Point mutations in a nanobody against a Strongyloidea transthyretin-like protein

The starting design was a 113-residue nanobody (VHH), modelled against strands and adjoining loops of a transthyretin-like family protein from Strongyloidea. All structures and effects on binding described here came from computation, not from experiment.

Target sequence: MRPVVTVLLTISTAFTCDLTAKLLSESNEPVWAQFLFHNGTESPVYEFKSKDSNHTVNIMGSPCNMKPTVLKSYKEKPGRDSKPLGESSAFIEGVGMLDYQIYANSPPRMGMRLGVSCGFGDCGARG

Starting design: QVQLVESGGGLVQPGRSLRLSCAASGYTSSIIATAWYRQAPGKQRELVASIHRKGATNYADSVKGRFTISRDNGKNTVYLQMNSLKPEDTAVYYCNVDIRDYWGQGTQVTVSS

Here is the predicted structure of the unmutated complex.
């Protein structure tokens, strides 16, 4: 009789994402931005009054990278039916910081990343 | 306003060690992440290592296993221990807080025979 060895593989993937996003305006004109987070919720609408205006946004999840994190930008304060100027969409994960640049006439861009992986989408430079 | 002072750079032979320090002063209680970057002549500035206020660390592949980033008990000084230095590590090393917010003046590290 062969001995029966039962191997129970327990895969524990406690993967907690904790990202700090720094949003920085490169526009001398007012611009607005809003996240659609990976969990389907929306951030407040952030106003950037002038160049170097910024906002800091925390993004959390377990995990964050099963759906994209989307940042939309607008040339005017958005209402319910406003069309964005553009967007940055990416699958991001980790414990760290990243930045986004907001522009008057082009989509927002993900910039530098510290401790943040980007597997697919509008990824910026590893920072 | 936060001010950053890097120190510990110098000229060393390959295989030796240096320890860089980044001392922060001013309003430091809200610092989320501190990082070391380096820039060699003619190259883009690149991330070397970072440490998050929650303790998570990250390293460039080129320095993993050789460099260690750490923070003192008061969390006002961040260190980069650089072991097994190579000529390719020659660069100006910059300390940064919270990505774009605050940068130091840089400290030169030169690794050559």
């Amino acid at each position: 009789m062969r001995p029966v060895v039962t191997v129970l593989l327990t895969i524990s993937t406690a993967f907690t994402c904790d990202l700090t996003a720094k949003l920085l305006s490169e526009s001398n004109e007012p611009v607005w931005a809003q996240f659609l987070f990976h969990n389907g919720t929306e951030s407040p609408v952030y106003e950037f009054k002038s160049k170097d205006s910024n906002h800091t946004v925390n993004i959390m999840g377990s995990p964050c990278n099963m759906k994209p994190t989307v940042l939309k930008s607008y040339k005017e304060k958005p209402g319910r039916d406003s069309k964005p100027l553009g967007e940055s969409s990416a699958f991001i994960e980790g414990v760290g910081m990243l930045d986004y640049q907001i522009y008057a006439n082009s989509p927002p861009r993900m910039g530098m990343r510290l401790g943040v992986s980007c597997g697919f989408g509008d990824c910026g430079a590893r920072g | 306003q936060v001010q950053l002072v890097e120190s510990g750079g110098g000229l060393v032979q390959p295989g030796r060690s240096l320890r860089l320090s980044c001392a922060a002063s001013g309003y430091t209680s809200s610092i989320i992440a501190t990082a070391w970057y380096r820039q060699a002549p003619g190259k883009q500035r690149e991330l070397v290592a970072s440490i998050h206020r929650k303790g998570a660390t990250n390293y460039a592949d080129s320095v993993k296993g050789r460099f260690t980033i750490s923070r003192d008990n008061g969390k006002n000084t961040v260190y980069l221990q650089m072991n097994s230095l190579k000529p390719e590590d020659t660069a100006v090393y910059y300390c940064n807080v919270d990505i774009r917010d605050y940068w130091g003046q840089g400290t030169q590290v030169t690794v050559s025979s």

Numbering is sequential along each chain and follows no antibody scheme. In CDR1, I32 and A33 rested on target M97, while H52 and A56 of CDR2 met target V95. Binder A35, L47, S50 and I99 gathered around target L114, and framework Y37 lay against target M112 and G127. Salt bridges joined binder K54 to target D18, binder R100 to target E26 and D99, and binder D101 to target K22.

1. S50D replaced a CDR2 serine that lay against target L114. Predicted affinity increased greatly, and this design became the running best. The aspartate still touched L114. Elsewhere, binder D98 gained a backbone hydrogen bond to target K22, while binder N58 and R100 lost contact with target G115 and Q101, respectively. The leucine contact does not explain a preference for an acid, so the benefit may have come from a shift in how the binder sat.

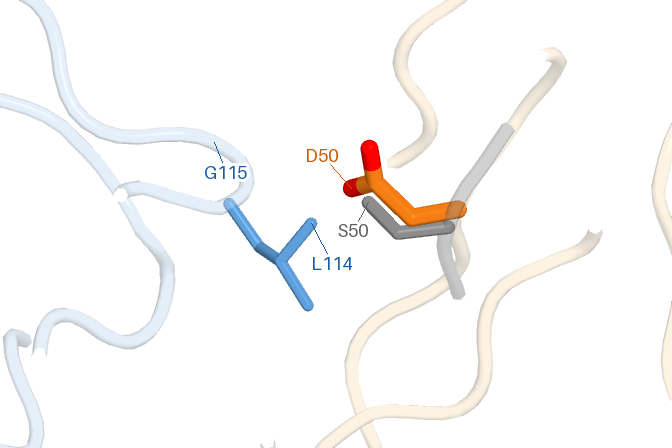
S50D beside target L114 and G115, with the old side chain gray, the new one orange and target residues blue. Throughout, dashed lines are the polar contacts of just the one model drawn; a bond that most other predictions lack is treated as absent in the text.

2. D50Q exchanged that aspartate, next to target L114, for a longer, neutral amide. A large decrease in predicted affinity followed. The binder could not be placed reliably, perhaps because of the added length or the missing charge.

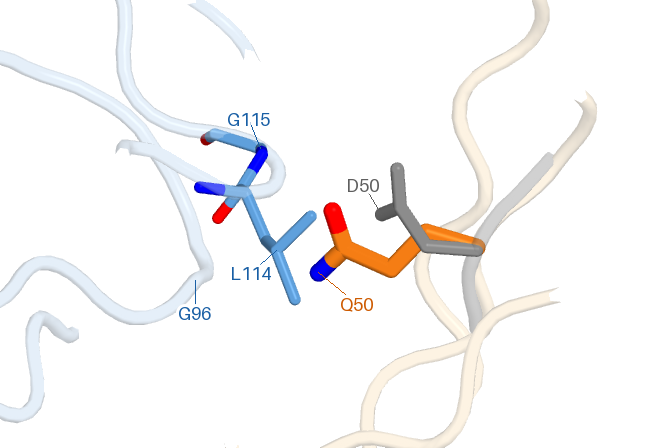
D50Q overlaid on the earlier pose, with target G96, L114 and G115.

3. Y59F removed the hydroxyl from a CDR2 tyrosine that only grazed target R126. Predicted affinity was essentially unchanged, and the mutation was not kept. The phenylalanine made no consistent contact with the target, suggesting that the hydroxyl mattered little at this peripheral position.

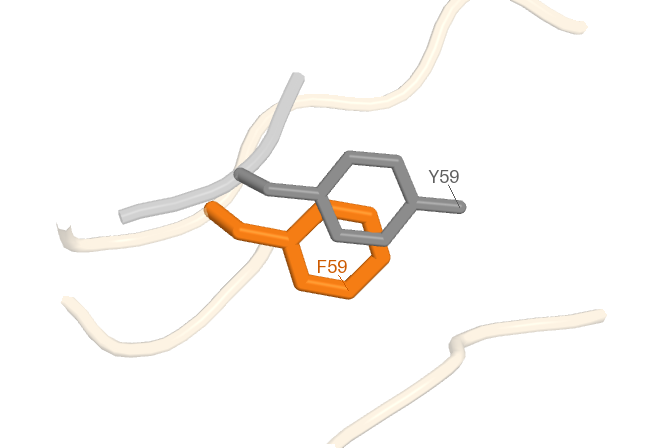
Y59F, with no target residue near enough to be drawn.

4. D50G removed the side chain through which binder position 50 touched target L114. Predicted affinity decreased sharply, and no dependable binding mode emerged. Together with the serine and glutamine results, this suggested a preference for a short acidic side chain, as small size alone did not suffice.

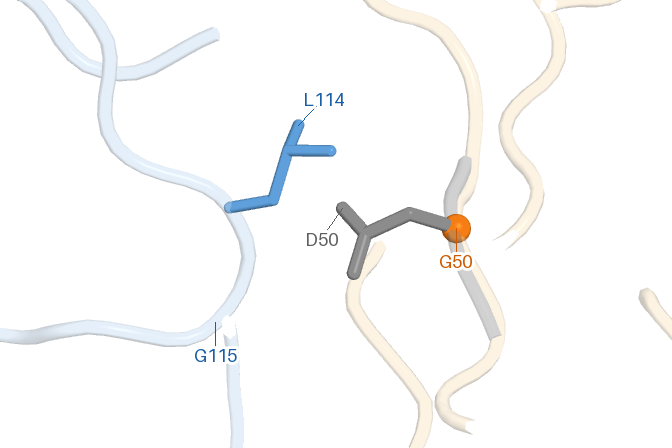
D50G overlaid on the earlier pose, with target L114 and G115.

5. D98H altered the CDR3 aspartate that lay against target M97 and shared a backbone hydrogen bond with target K22. The result was a large decrease in predicted affinity, with the binder's position uncertain. A bulkier, largely neutral ring may have suited the space near the lysine less well than a small acid.

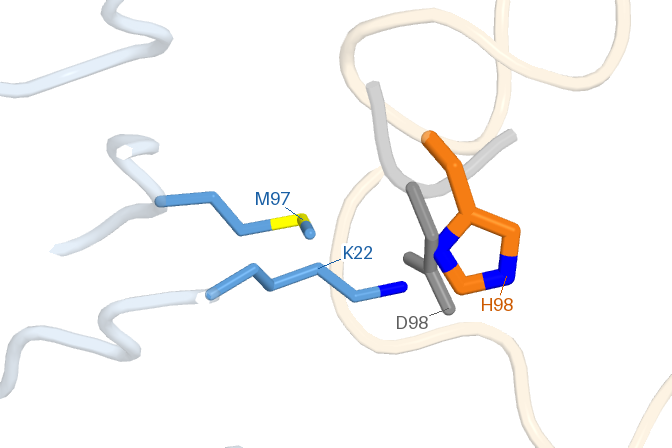
D98H with target K22 and M97.

6. R100D reversed the charge of the CDR3 arginine that paired with target D99. Predicted affinity decreased greatly. The new contacts could not be established, but replacing a salt bridge with two neighbouring acids would be expected to cause repulsion.

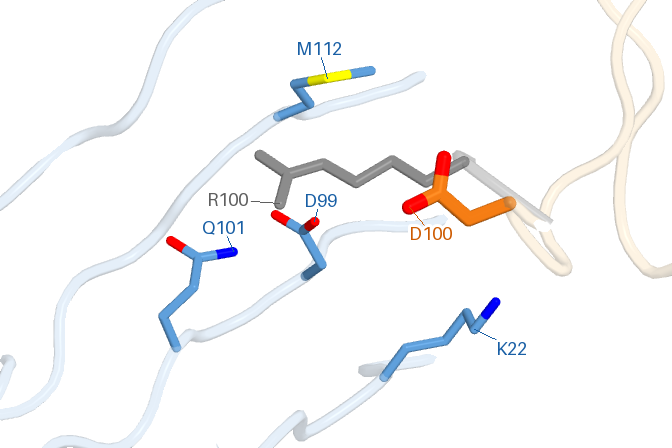
R100D overlaid on the earlier pose, with target K22, D99, Q101 and M112.

7. A33P put proline in place of the CDR1 alanine touching target M97. This caused a steep decrease in predicted affinity and left the complex poorly defined. Proline restricts the backbone and lacks an amide hydrogen, so it may have distorted this part of CDR1.

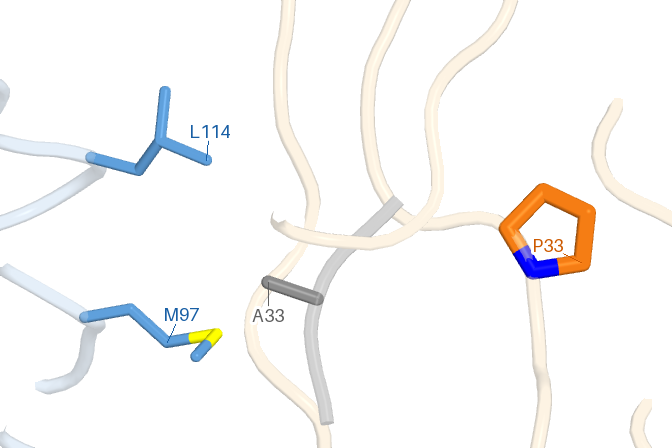
A33P overlaid on the earlier pose, with target M97 and L114.

8. H52L replaced the CDR2 histidine that covered target V95 and G96. Predicted affinity decreased by a wide margin, and the binder found no clear orientation. A flat, polar ring may have fitted over the glycine backbone in a way that branched leucine could not.

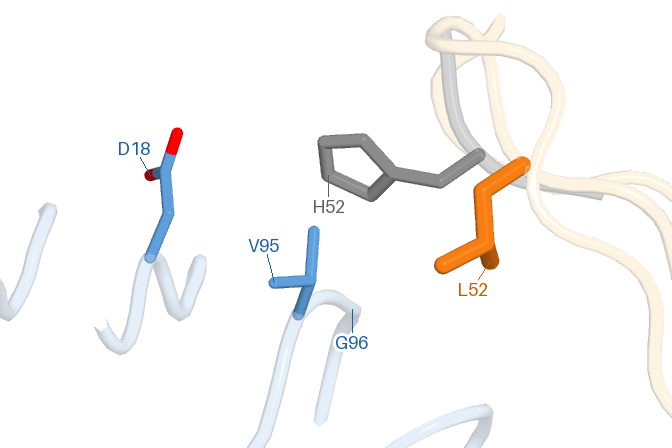
H52L with target D18, V95 and G96.

9. R100Y substituted tyrosine for the binder arginine bridged to target D99. The decrease in predicted affinity was large, and the modelled arrangement was unreliable. The tyrosine hydroxyl probably could not stand in for a positive charge.

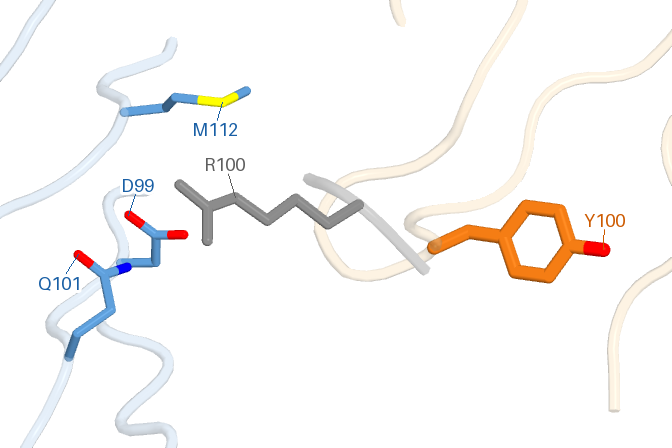
R100Y overlaid on the earlier pose, with target D99, Q101 and M112.

10. K54Y changed the CDR2 lysine that formed a salt bridge with target D18. Predicted affinity decreased steeply. No trustworthy contacts could be assigned, and either the lost ion pair or the bulk of the ring could have been responsible.

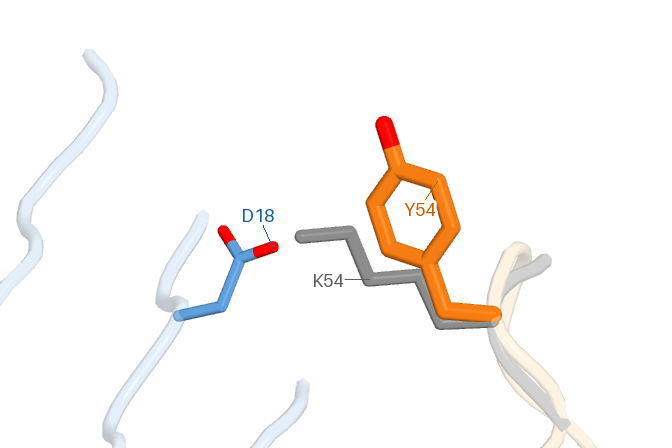
K54Y overlaid on the earlier pose, with target D18.

11. K54N replaced the same partner of target D18 with a small polar residue. Here too predicted affinity decreased greatly, and the binder's placement was in doubt. As large and small neutral residues fared alike, loss of the charge was the likelier cause.

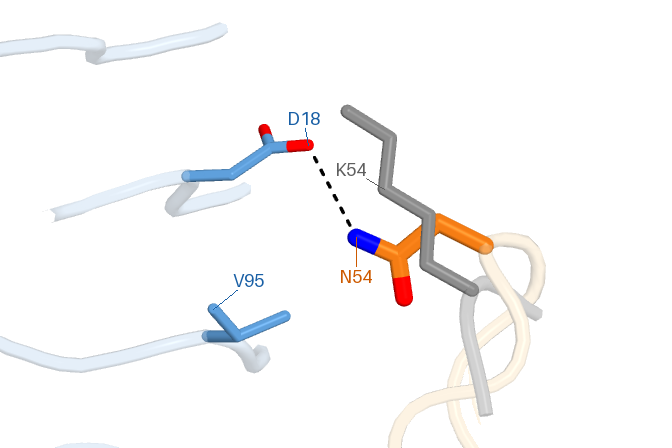
K54N with target D18 and V95.

12. R100F placed a nonpolar ring where the binder arginine had paired with target D99. Predicted affinity decreased, though less than with aspartate or tyrosine. The phenylalanine only brushed target K22. All three mutations removed the positive charge, which probably accounted for their shared direction, but the contacts did not explain why this one cost less.

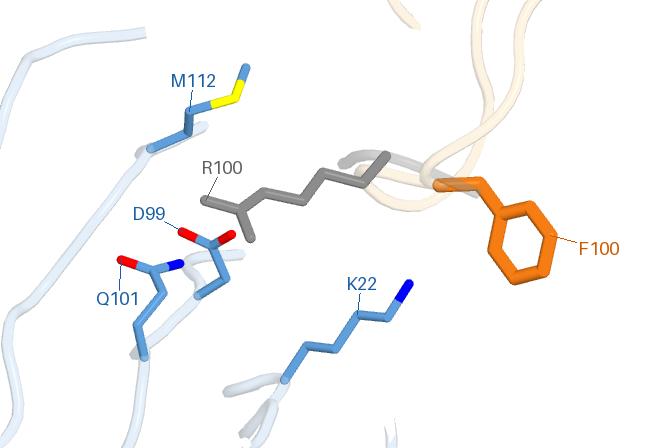
R100F with target K22, D99, Q101 and M112.

13. D101F replaced the CDR3 aspartate that was salt-bridged to target K22. The design showed a decrease in predicted affinity. The ring settled against target K22 and L24, and binder D98 traded its backbone hydrogen bond to K22 for a salt bridge. These contacts apparently did not make up for the original polar arrangement.

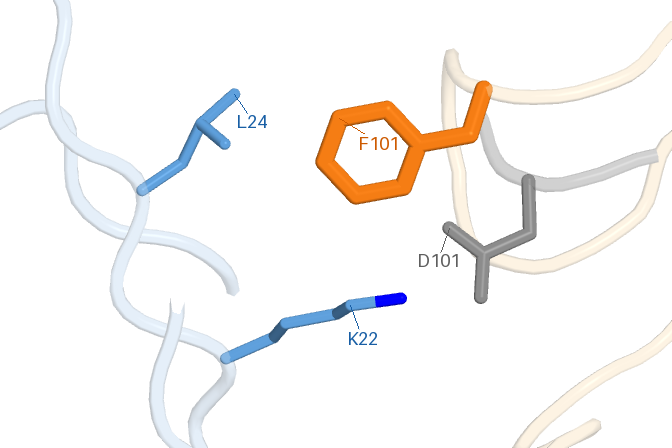
D101F with target K22 and L24.

14. D98M introduced a flexible, nonpolar side chain where the binder aspartate had met target M97 and K22. Predicted affinity decreased sharply, and no well-defined complex resulted. Any extra packing against the target methionine was presumably outweighed by the greater size or the loss of the acid.

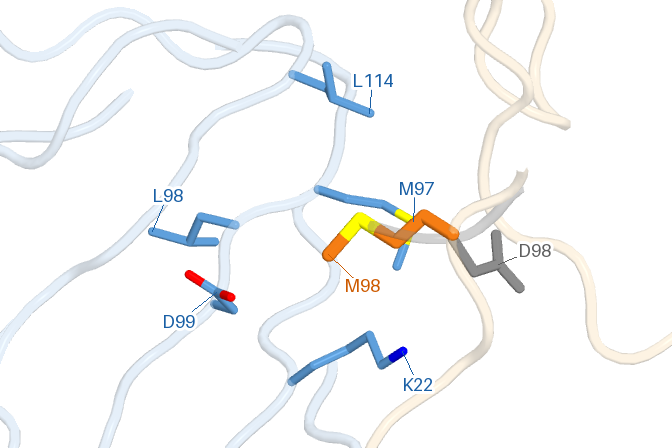
D98M overlaid on the earlier pose, with target K22, M97, L98, D99 and L114.

15. D98R put a long, positive side chain at the same site beside target M97 and K22. Again there was a large decrease in predicted affinity, without a reliable structure. Repulsion from K22 may have contributed, although histidine, methionine and arginine together pointed more simply to a need for a compact acid.

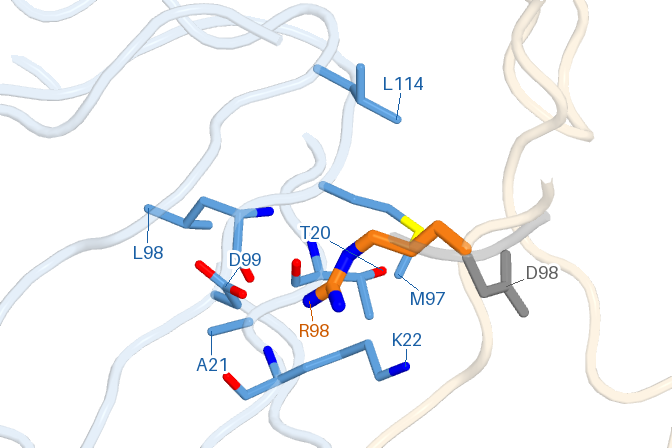
D98R overlaid on the earlier pose, with target residues including T20, K22, M97 and D99.

16. A33V added two methyl groups to the CDR1 alanine that touched target M97. Predicted affinity increased, and the mutation joined S50D in the running best. The valine contacted target G96 and L114 instead of M97. It probably filled this nonpolar patch more completely, without the backbone constraints of proline.

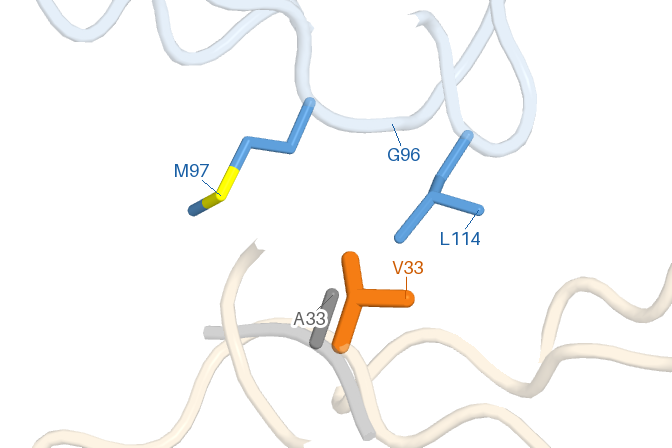
A33V with target G96, M97 and L114.

17. I99L moved the branch point of the CDR3 residue nestled among target M97, L98, M112 and L114. An increase in predicted affinity made this the running best. The leucine kept those contacts and also reached target D99, as isoleucine had in the starting design. Since the two residues are isomers, a better match of shape was the likely reason.

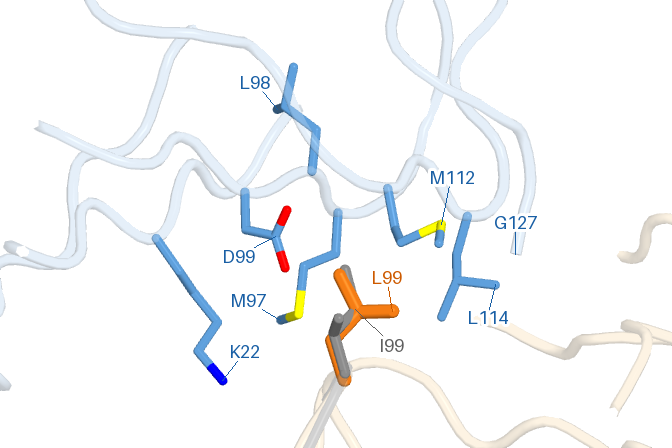
I99L with target K22, M97, L98, D99, M112, L114 and G127.

The best design overall carried S50D, A33V and I99L, and its predicted affinity was far above that of the starting design.

Final design: QVQLVESGGGLVQPGRSLRLSCAASGYTSSIIVTAWYRQAPGKQRELVADIHRKGATNYADSVKGRFTISRDNGKNTVYLQMNSLKPEDTAVYYCNVDLRDYWGQGTQVTVSS

Its interface was modelled with confidence and included a hydrogen bond from binder Y37 to the backbone of target G127. The earlier salt bridges of binder R100 and D101 were not among its contacts, although both residues were retained.

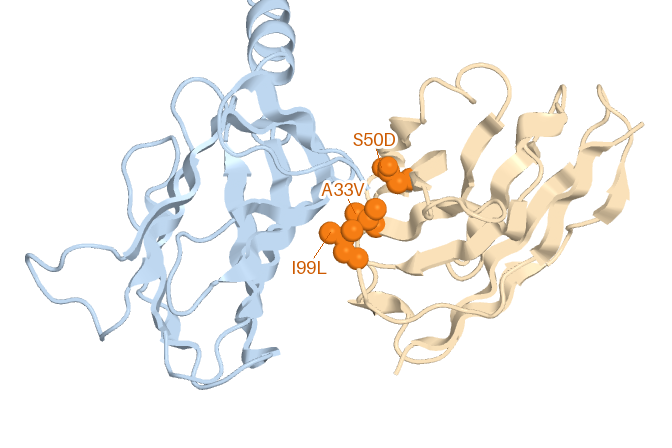
The final complex, with the target pale blue, the binder pale orange and the side chains that differ from the start as orange spheres.

Overall, the predictions favored a binder that covered target V95, G96, M97, M112 and L114 with well-fitted, mostly nonpolar side chains. Valine was preferred at binder position 33 and leucine at 99, alongside I32, A35, Y37, L47 and A56, which were not varied. Among the polar residues, the predictions favored aspartate at binder positions 50 and 98, histidine at 52, and a positive lysine at 54 facing target D18. Binder R100 and D101 also outperformed their replacements, though their role in the final complex was less certain. The changes to avoid, by these predictions, were proline at 33, leucine at 52, and removal or reversal of these charges, even in exchange for larger hydrophobic groups.